# Side-chain chemistry at a minibinder interface with uvi31

The surface covered by the binder combined a helix, the neighbouring strands and nearby loops of the target, UV-induced protein uvi31 from Schizosaccharomyces. It presented arginines and histidines alongside aromatic and aliphatic side chains. The binder, a 93-residue minibinder, lay across it with its first two helices.

Target sequence: MIRRFFHTMGRQDRIYKTLSEALKTDKITLYNDSYKHSHHIAMKGVPDTNETHFRLEIVSPEFSGMSRVARHRLVYGLLKDEFDGGLHALQITSSKTPDEVS

Starting binder sequence: NKEKEELKKKRKELEELEDKFFDLKQELWEKLKDKDDKKLKEEFDKIFKKMLKYFYEAYEDGGLSTVEDVEKFIEIFKNLIKELKKILKKAKQ

Co-folded model of the target and the binder:
């Protein structure tokens, strides 16, 4: 009897973990916007192949004093391993400090 | 002294181009999300990949240390902006 529990974090969960730890926030919303809407293909046990496009909304005190470009640099830098591993695009639709959220 | 001031000026110019690139990228994403045009979305993805390659090259290992380095990336981002504008024009057809 061989119990094959394969339990790895998906890309969305890894992005959340990476950003929440580095940017000290739980105010993270990720949307999976993969162009093909290939949710059925992903369920065939080929991890990360259908987690290729995301939109990100994030609020973090760590953005304080940073321009929008600097915030993008920081986020893309933190996710380098994900881009190397198959993340095709991440659209940062909002990157704010708590003070910037009304 | 003057070389240090010139580097500051060029780095600011690069940042303004990067900011313009992100504005165009956001605009294009908004136009493409409702279109049924997979090829145009693939062209967009290719430009994003090019941006990431140069972005990491510029900001890993201190790649913006000289005026020459910064001018190289200014030209790269000018070309990326031109490519996005071509896709944006196609998205309007």
């Amino acid at each position: 009897m061989i119990r094959r529990f394969f339990h790895t974090m998906g890309r969305q969960d890894r992005i959340y973990k990476t950003l929440s730890e580095a940017l000290k926030t739980d105010k993270i919303t990720l949307y999976n916007d993969s162009y093909k809407h290939s949710h059925h293909i992903a369920m065939k046990g080929v991890p990360d192949t259908n987690e290729t496009h995301f939109r990100l909304e994030i609020v973090s005190p760590e953005f304080s004093g940073m321009s929008r470009v600097a915030r993008h640099r920081l986020v893309y830098g933190l996710l380098k391993d994900e881009f190397d591993g198959g993340l095709h695009a991440l659209q940062i639709t909002s990157s704010k400090t708590p003070d910037e959220v009304s | 002294n003057k070389e240090k001031e010139e580097l500051k000026k060029k780095r600011k110019e690069l940042e303004e181009l990067e900011d313009k690139f992100f504005d165009l990228k956001q605009e294009l994403w908004e136009k493409l999300k409702d279109k049924d045009d997979k090829k145009l979305k693939e062209e967009f993805d290719k430009i994003f990949k090019k941006m990431l390659k140069y972005f990491y090259e510029a900001y890993e290992d201190g790649g913006l240390s000289t005026v020459e380095d910064v001018e190289k990336f200014i030209e790269i981002f000018k070309n990326l902006i031109k490519e996005l504008k071509k896709i944006l024009k196609k998205a309007k057809q």

Each reported effect rests on a computed assessment of a predicted structure, with nothing measured. Every mutation was in the binder, and each mutant was built from and compared with the template, the best design up to that point.

## 1. Q26M and F48R

Q26M with F48R came out far behind in the prediction. Binder Gln26, on helix 1, had hydrogen-bonded to target Gln91, while binder Phe48, on helix 2, had nestled among target Tyr76, Phe83, His88 and Ala89. The mutant could not be placed reliably. Putting a charge into a largely nonpolar pocket was a plausible cause, although methionine also lacks glutamine's hydrogen-bonding amide.

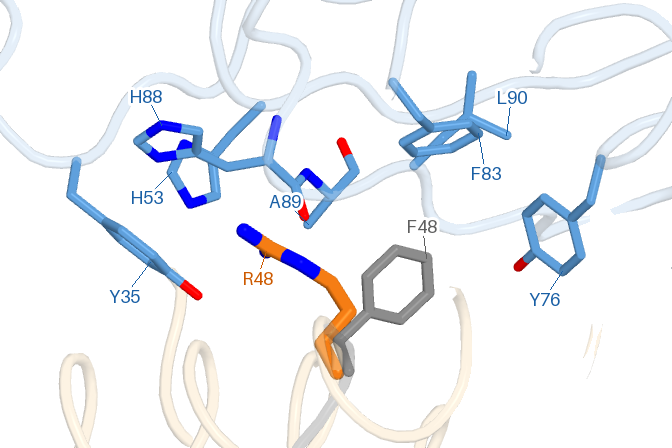
F48R overlaid on the template's pose near target Tyr76, Phe83 and His88, with the old side chain gray, the new one orange and target residues blue. Only one of the repeated predictions is pictured each time, with dashes for its possible hydrogen bonds; the description keeps to bonds found in a majority of the models.

## 2. D23S and K41D

The pair D23S and K41D was predicted to be severely damaging. On helix 1, the salt bridge from binder Asp23 to target Arg68 became a hydrogen bond from serine. On helix 2, binder Asp41 met target His37, where lysine had had no steady partner. Binder Asp19 also left target Val69. Losing the charge pair may have mattered, but neither mutation was tested alone.

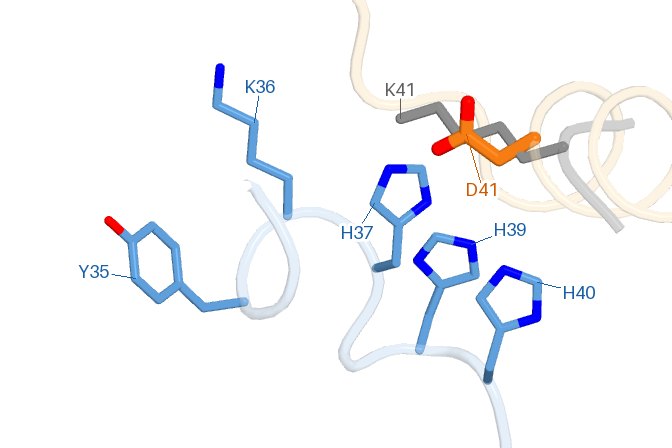
K41D beside target Lys36, His37 and His40.

## 3. F48L

F48L alone produced a large predicted loss. Leucine only grazed target Ala89, giving up the ring's contacts with target Tyr76, Phe83 and His88, and binder Asp45 shifted its packing from target His53 to His88. Being hydrophobic was apparently not enough, as the pocket seemed to need phenylalanine's reach and flat face.

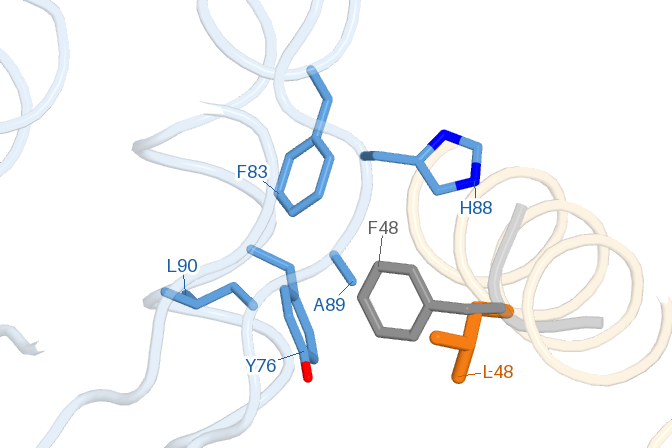
F48L among target Tyr76, Phe83, His88 and Ala89.

## 4. F22Y

With F22Y, the modelled interaction got weaker. Binder Phe22, on helix 1, had rested against target Val69, His72 and Tyr76. Tyrosine kept the aromatic partners but lost the valine, suggesting that the added hydroxyl fitted poorly. New contacts from binder Trp29 to target His53 and Ala89 did not compensate.

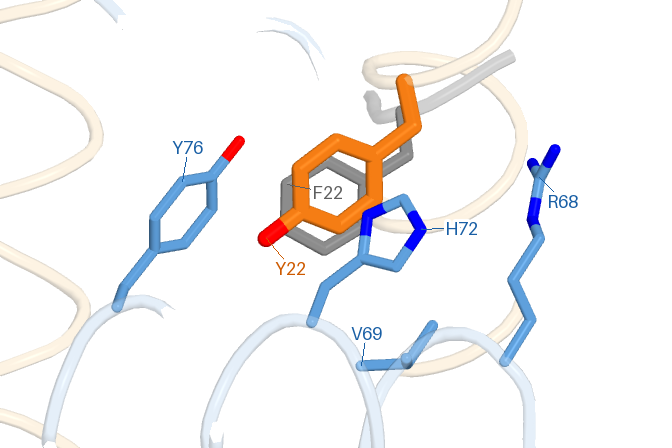
F22Y with target Val69, His72 and Tyr76.

## 5. K41W and D45Q

K41W and D45Q together came out ahead in the prediction, and this mutant became the template. Unlike the lysine it replaced, binder Trp41 lay against target His37 and His53, hydrogen-bonding to the former. Binder position 45 transferred its hydrogen bond and packing from target His53 to His88. The broad indole and neutral amide plausibly suited this histidine-rich patch, though their contributions could not be separated.

Elsewhere, hydrogen bonds appeared from binder Lys25 to target Tyr76 and from binder Trp29 to target Asp33.

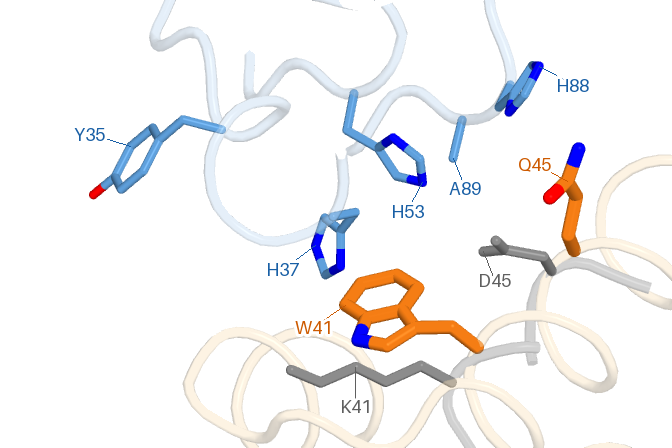
K41W and D45Q near target His37, His53 and His88.

## 6. D34Y and Y59M

D34Y with Y59M was predicted to be neutral and was not kept. In a binder loop, Asp34 had formed a salt bridge with target Lys36, which tyrosine merely brushed. On helix 2, binder Met59 touched target Gly77, whereas Tyr59 had leaned on target Arg73. Either the old contacts contributed little or the changes offset each other.

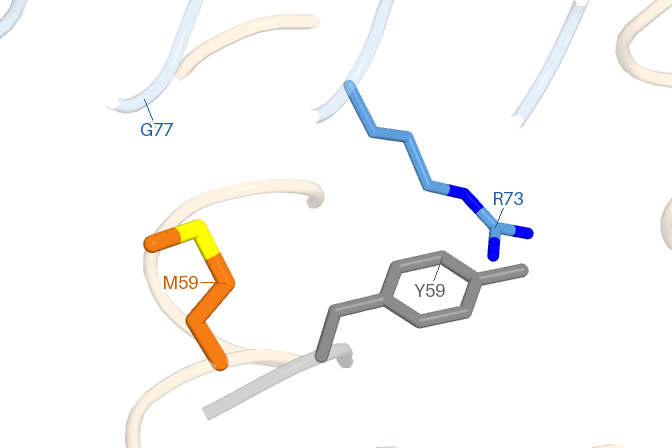
Y59M beside target Arg73 and Gly77.

## 7. E18K and K38N

A large predicted loss followed E18K and K38N. Binder Glu18, on helix 1, had paired with target Arg73 and touched Val69, and binder Lys38, on helix 2, had contacted target His40. No dependable arrangement emerged for the mutant. Reversing a charge beside an arginine could have created repulsion, although K38N may have contributed too.

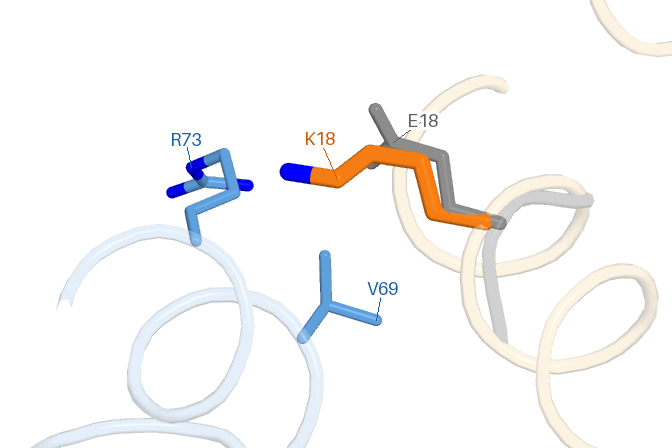
E18K superimposed on the template's pose, with target Val69 and Arg73.

## 8. E18F and F48L

E18F combined with F48L was predicted to be deleterious. The binder shifted on the target. Its Phe18 lay against target Arg68, Val69 and His72, without glutamate's salt bridge to target Arg73, and its Leu48 met target Gln91 instead of the pocket around Phe83. Binder Lys25 and Gln26 found hydrogen bonds to the target backbone at Ile92 and Thr93, but these apparently did not repay what was lost.

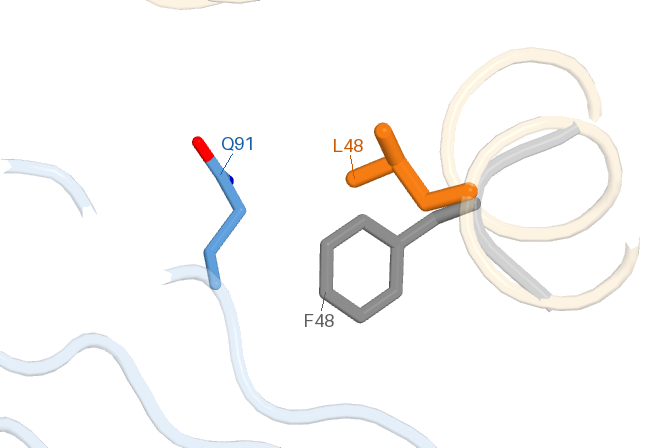
F48L near target Gln91, with the old binder laid onto the new pose.

## 9. K33R and L52F

The mutant carrying K33R and L52F fell far behind in the prediction. Binder Lys33, on helix 1, had hardly reached target Lys36, whereas binder Leu52, on helix 2, had fitted against target Tyr76 and Phe83. Crowding by the larger ring was the likelier explanation, but the mutant's position was too uncertain to confirm it.

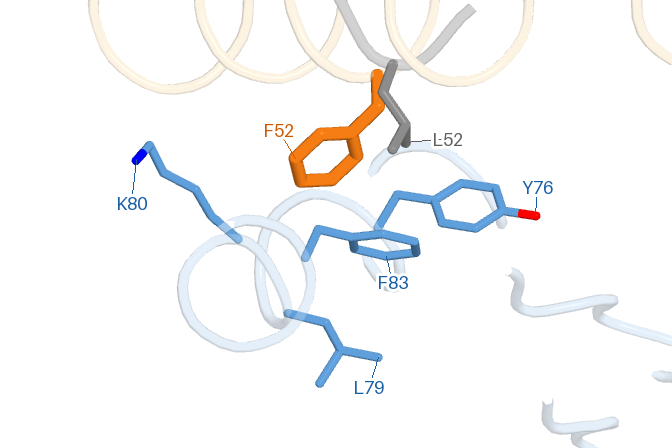
L52F with target Tyr76, Leu79, Lys80 and Phe83.

## 10. F22S and D23K

F22S and D23K made the modelled interaction much weaker, and no well-defined complex resulted. Serine removed the binder ring that had covered target Val69, His72 and Tyr76. Lysine put a positive charge where binder Asp23 had paired with target Arg68. Lost packing, repulsion or both could have been responsible.

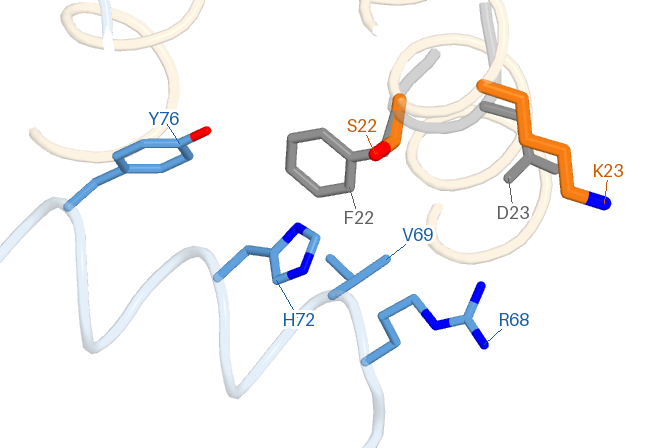
F22S and D23K with target Arg68, Val69, His72 and Tyr76.

## 11. D19N and L52V

D19N with L52V was predicted to be strongly deleterious. On helix 1, binder Asn19 still hydrogen-bonded to target Arg68 and touched Val69, but lacked aspartate's salt bridge. Binder Val52 retained target Phe83 yet lost Tyr76, perhaps because valine is shorter than leucine. Farther away, binder Trp29 lost its hold on target Asp33 and His53. This mutant alone could not apportion the blame.

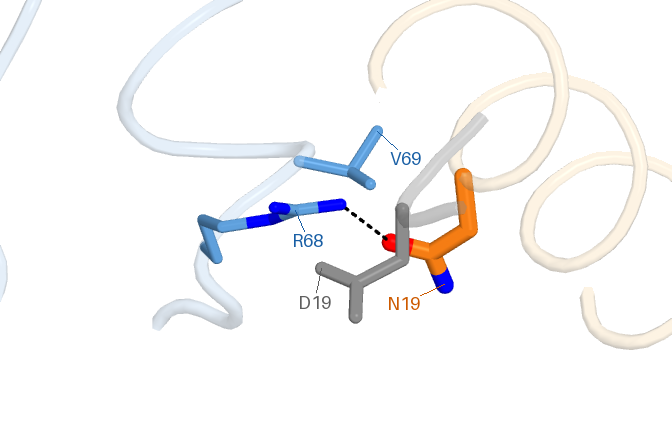
D19N next to target Arg68 and Val69.

## 12. W29S and W41F

Together, W29S and W41F brought a large predicted loss. Binder Trp29, on helix 1, had spread over target strand residues His53, Phe54, Arg55, Ala89 and Gln91 while hydrogen-bonding to target Asp33. Serine could hardly cover that area, and phenylalanine could not donate the hydrogen bond from binder Trp41 to target His37. These remained inferences, since the mutant had no trustworthy placement.

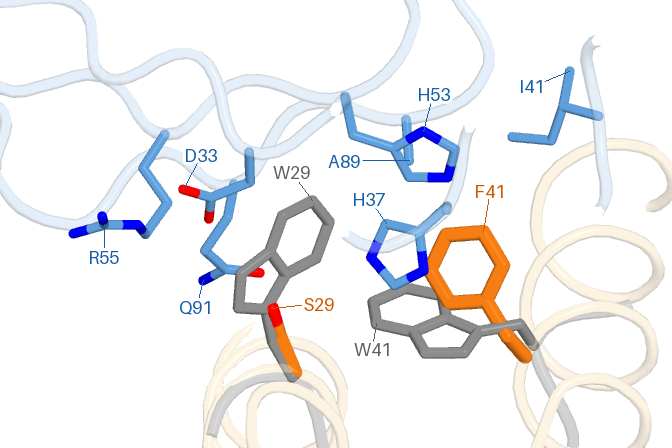
W29S and W41F overlaid on the template's pose, near target Asp33, His37, His53 and Arg55.

## 13. F48L

F48L, now alone on the template containing Trp41 and Gln45, came out behind in the prediction. Phenylalanine had reached target Tyr76, Phe83, His88, Ala89 and Leu90, while leucine only skimmed Ala89. Binder Trp29 also parted from target Asp33 and His53. As in mutant 3, an underfilled pocket seemed the likely cause.

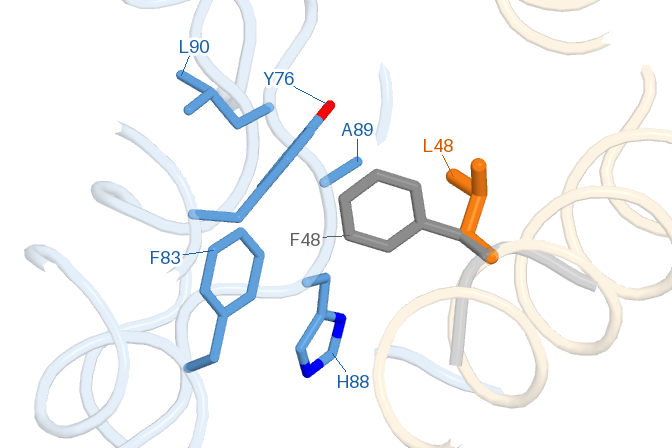
F48L surrounded by target Tyr76, Phe83, His88, Ala89 and Leu90.

## 14. D19N

On its own, D19N was predicted to be beneficial, and it was carried into the template. Binder Asp19 had made a salt bridge and a backbone hydrogen bond with target Arg68 and had rested on Val69, whereas asparagine scarcely touched either. Binder Phe22 moved from target Tyr76 to Arg68. The contacts did not readily explain the gain, but the result pointed to L52V, alone or in combination, as the problem in mutant 11.

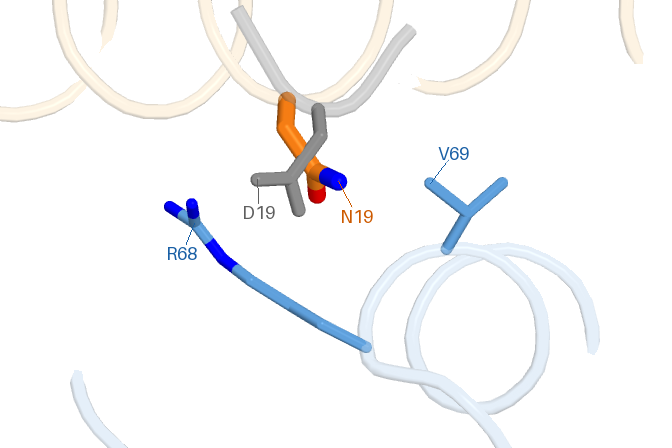
D19N with target Arg68 and Val69.

## 15. W29F and M51F

The modelled interaction got far weaker with W29F and M51F. Binder Phe29 kept only target Arg55 and Gln91, losing the hydrogen bond to Asp33 and the rest of tryptophan's strand coverage. On helix 2, binder Phe51 made only glancing contact with target Tyr76, against which methionine had packed. As in mutant 12, the indole's breadth and NH group appeared valuable, though position 29 was not mutated alone.

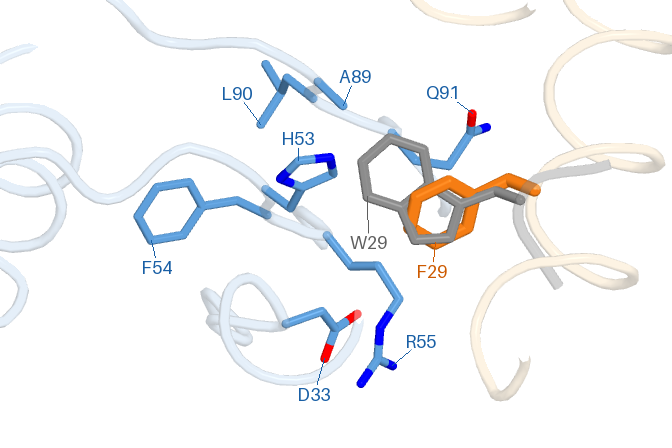
W29F near target Asp33, His53, Arg55 and Gln91.

## 16. Q45L and Y56L

Q45L plus Y56L was predicted to be damaging. Binder Leu45 stayed against target His88 but could not reproduce glutamine's hydrogen bond. Further along helix 2, binder Leu56 still touched target Tyr76, but gave up tyrosine's hydrogen bond to that residue's backbone and its contact with target Lys80. Binder Phe55 gained target His72. On this evidence, either polar loss might have been costly.

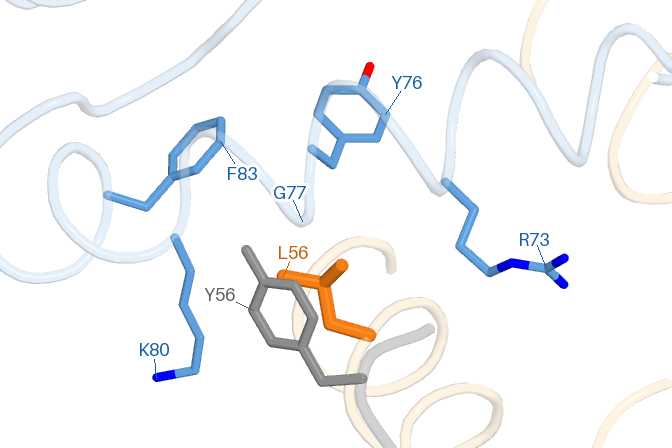
Y56L beside target Tyr76, Gly77 and Lys80.

## 17. K25M and Y56L

K25M with Y56L gave a predicted gain, and both mutations entered the template. Binder Lys25, on helix 1, had hydrogen-bonded to target Tyr76, Gln91 and the Leu90 backbone, all of which methionine touched only lightly. Binder Leu56 again met target Tyr76, and binder Phe55 again gained target His72. Meanwhile, binder Phe22 lost target Arg68 and Val69, and binder Met51 lost target Tyr76.

Contacts alone did not account for the result, although methionine may have avoided the cost of partly burying a charge. Since mutant 16 shared Y56L and the same template, the difference between them lay in K25M, the retention of Gln45, or both.

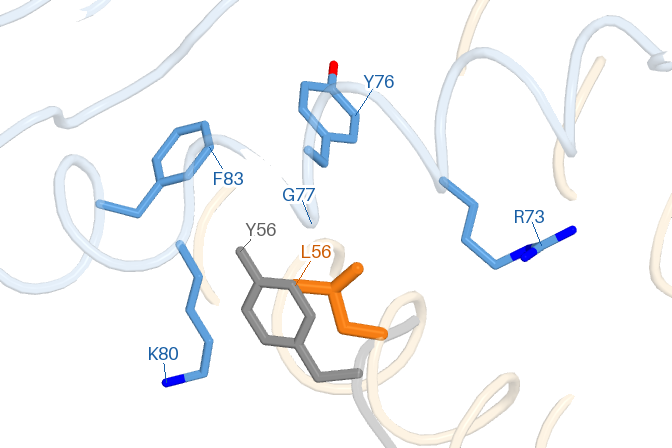
Y56L with target Arg73, Tyr76, Lys80 and Phe83.

## 18. E15V

E15V was predicted to be tolerated, with no clear change, and the template stayed as it was. Binder Glu15, on helix 1, had hydrogen-bonded to target Ser67 and lain against Val69. Valine kept only a faint contact with Val69, suggesting that these interactions contributed little.

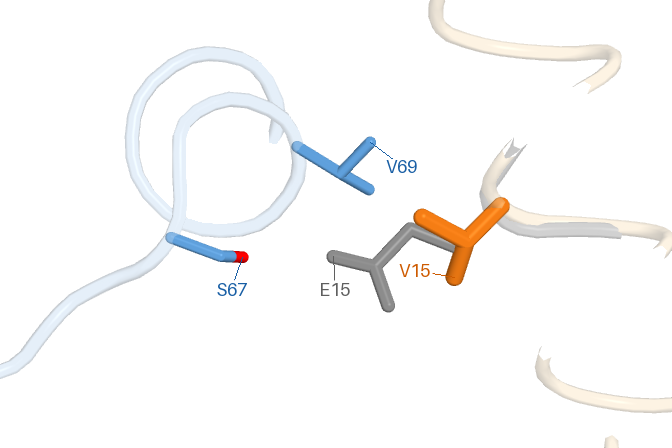
E15V near target Ser67 and Val69.

## 19. E15D

E15D came out level with the template in the prediction and was not adopted. The shorter aspartate preserved the charge and the packing against target Val69 but lost the hydrogen bond to target Ser67. As with valine, that bond appeared dispensable.

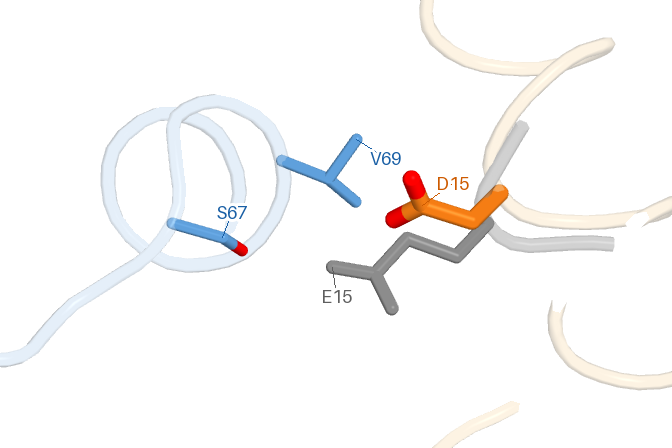
E15D near target Ser67 and Val69.

## The best design and what the target favored

Mutant 17 was the best overall, carrying D19N, K25M, K41W, D45Q and Y56L. It came out far ahead of the starting design in the prediction, with a confidently modelled interface.

Final binder sequence: NKEKEELKKKRKELEELENKFFDLMQELWEKLKDKDDKKLWEEFQKIFKKMLKYFLEAYEDGGLSTVEDVEKFIEIFKNLIKELKKILKKAKQ

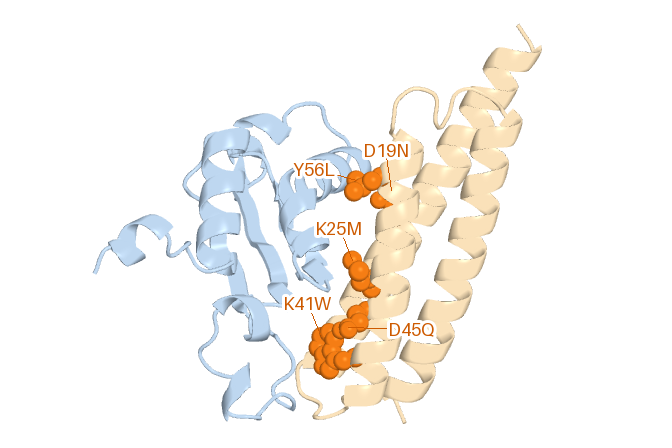
The final complex, with the target pale blue, the binder pale orange and side chains that differ from the start as orange spheres.

The predictions favored a core of closely fitted hydrophobic side chains. The clearest case was binder Phe48 in the pocket lined by target Tyr76, Phe83 and His88, since every mutant with leucine or arginine there fell behind. Binder position 22 preferred phenylalanine to tyrosine against the target helix. Paired mutations suggested, less directly, keeping binder Trp29 across the strands and binder Leu52 against target Tyr76 and Phe83, avoiding smaller residues at the former and both valine and phenylalanine at the latter.

Around that core, the predictions favored binder Trp41 and Gln45 together at the target's histidines, and binder Met25 together with Leu56. Acidic residues appeared worth keeping at binder positions 18 and 23, near target Arg73 and Arg68, and lysines there worth avoiding, although this too rested on paired mutations. Not every polar contact was predicted to help: binder position 19 did better as a neutral amide, and position 15 tolerated losing its hydrogen bond.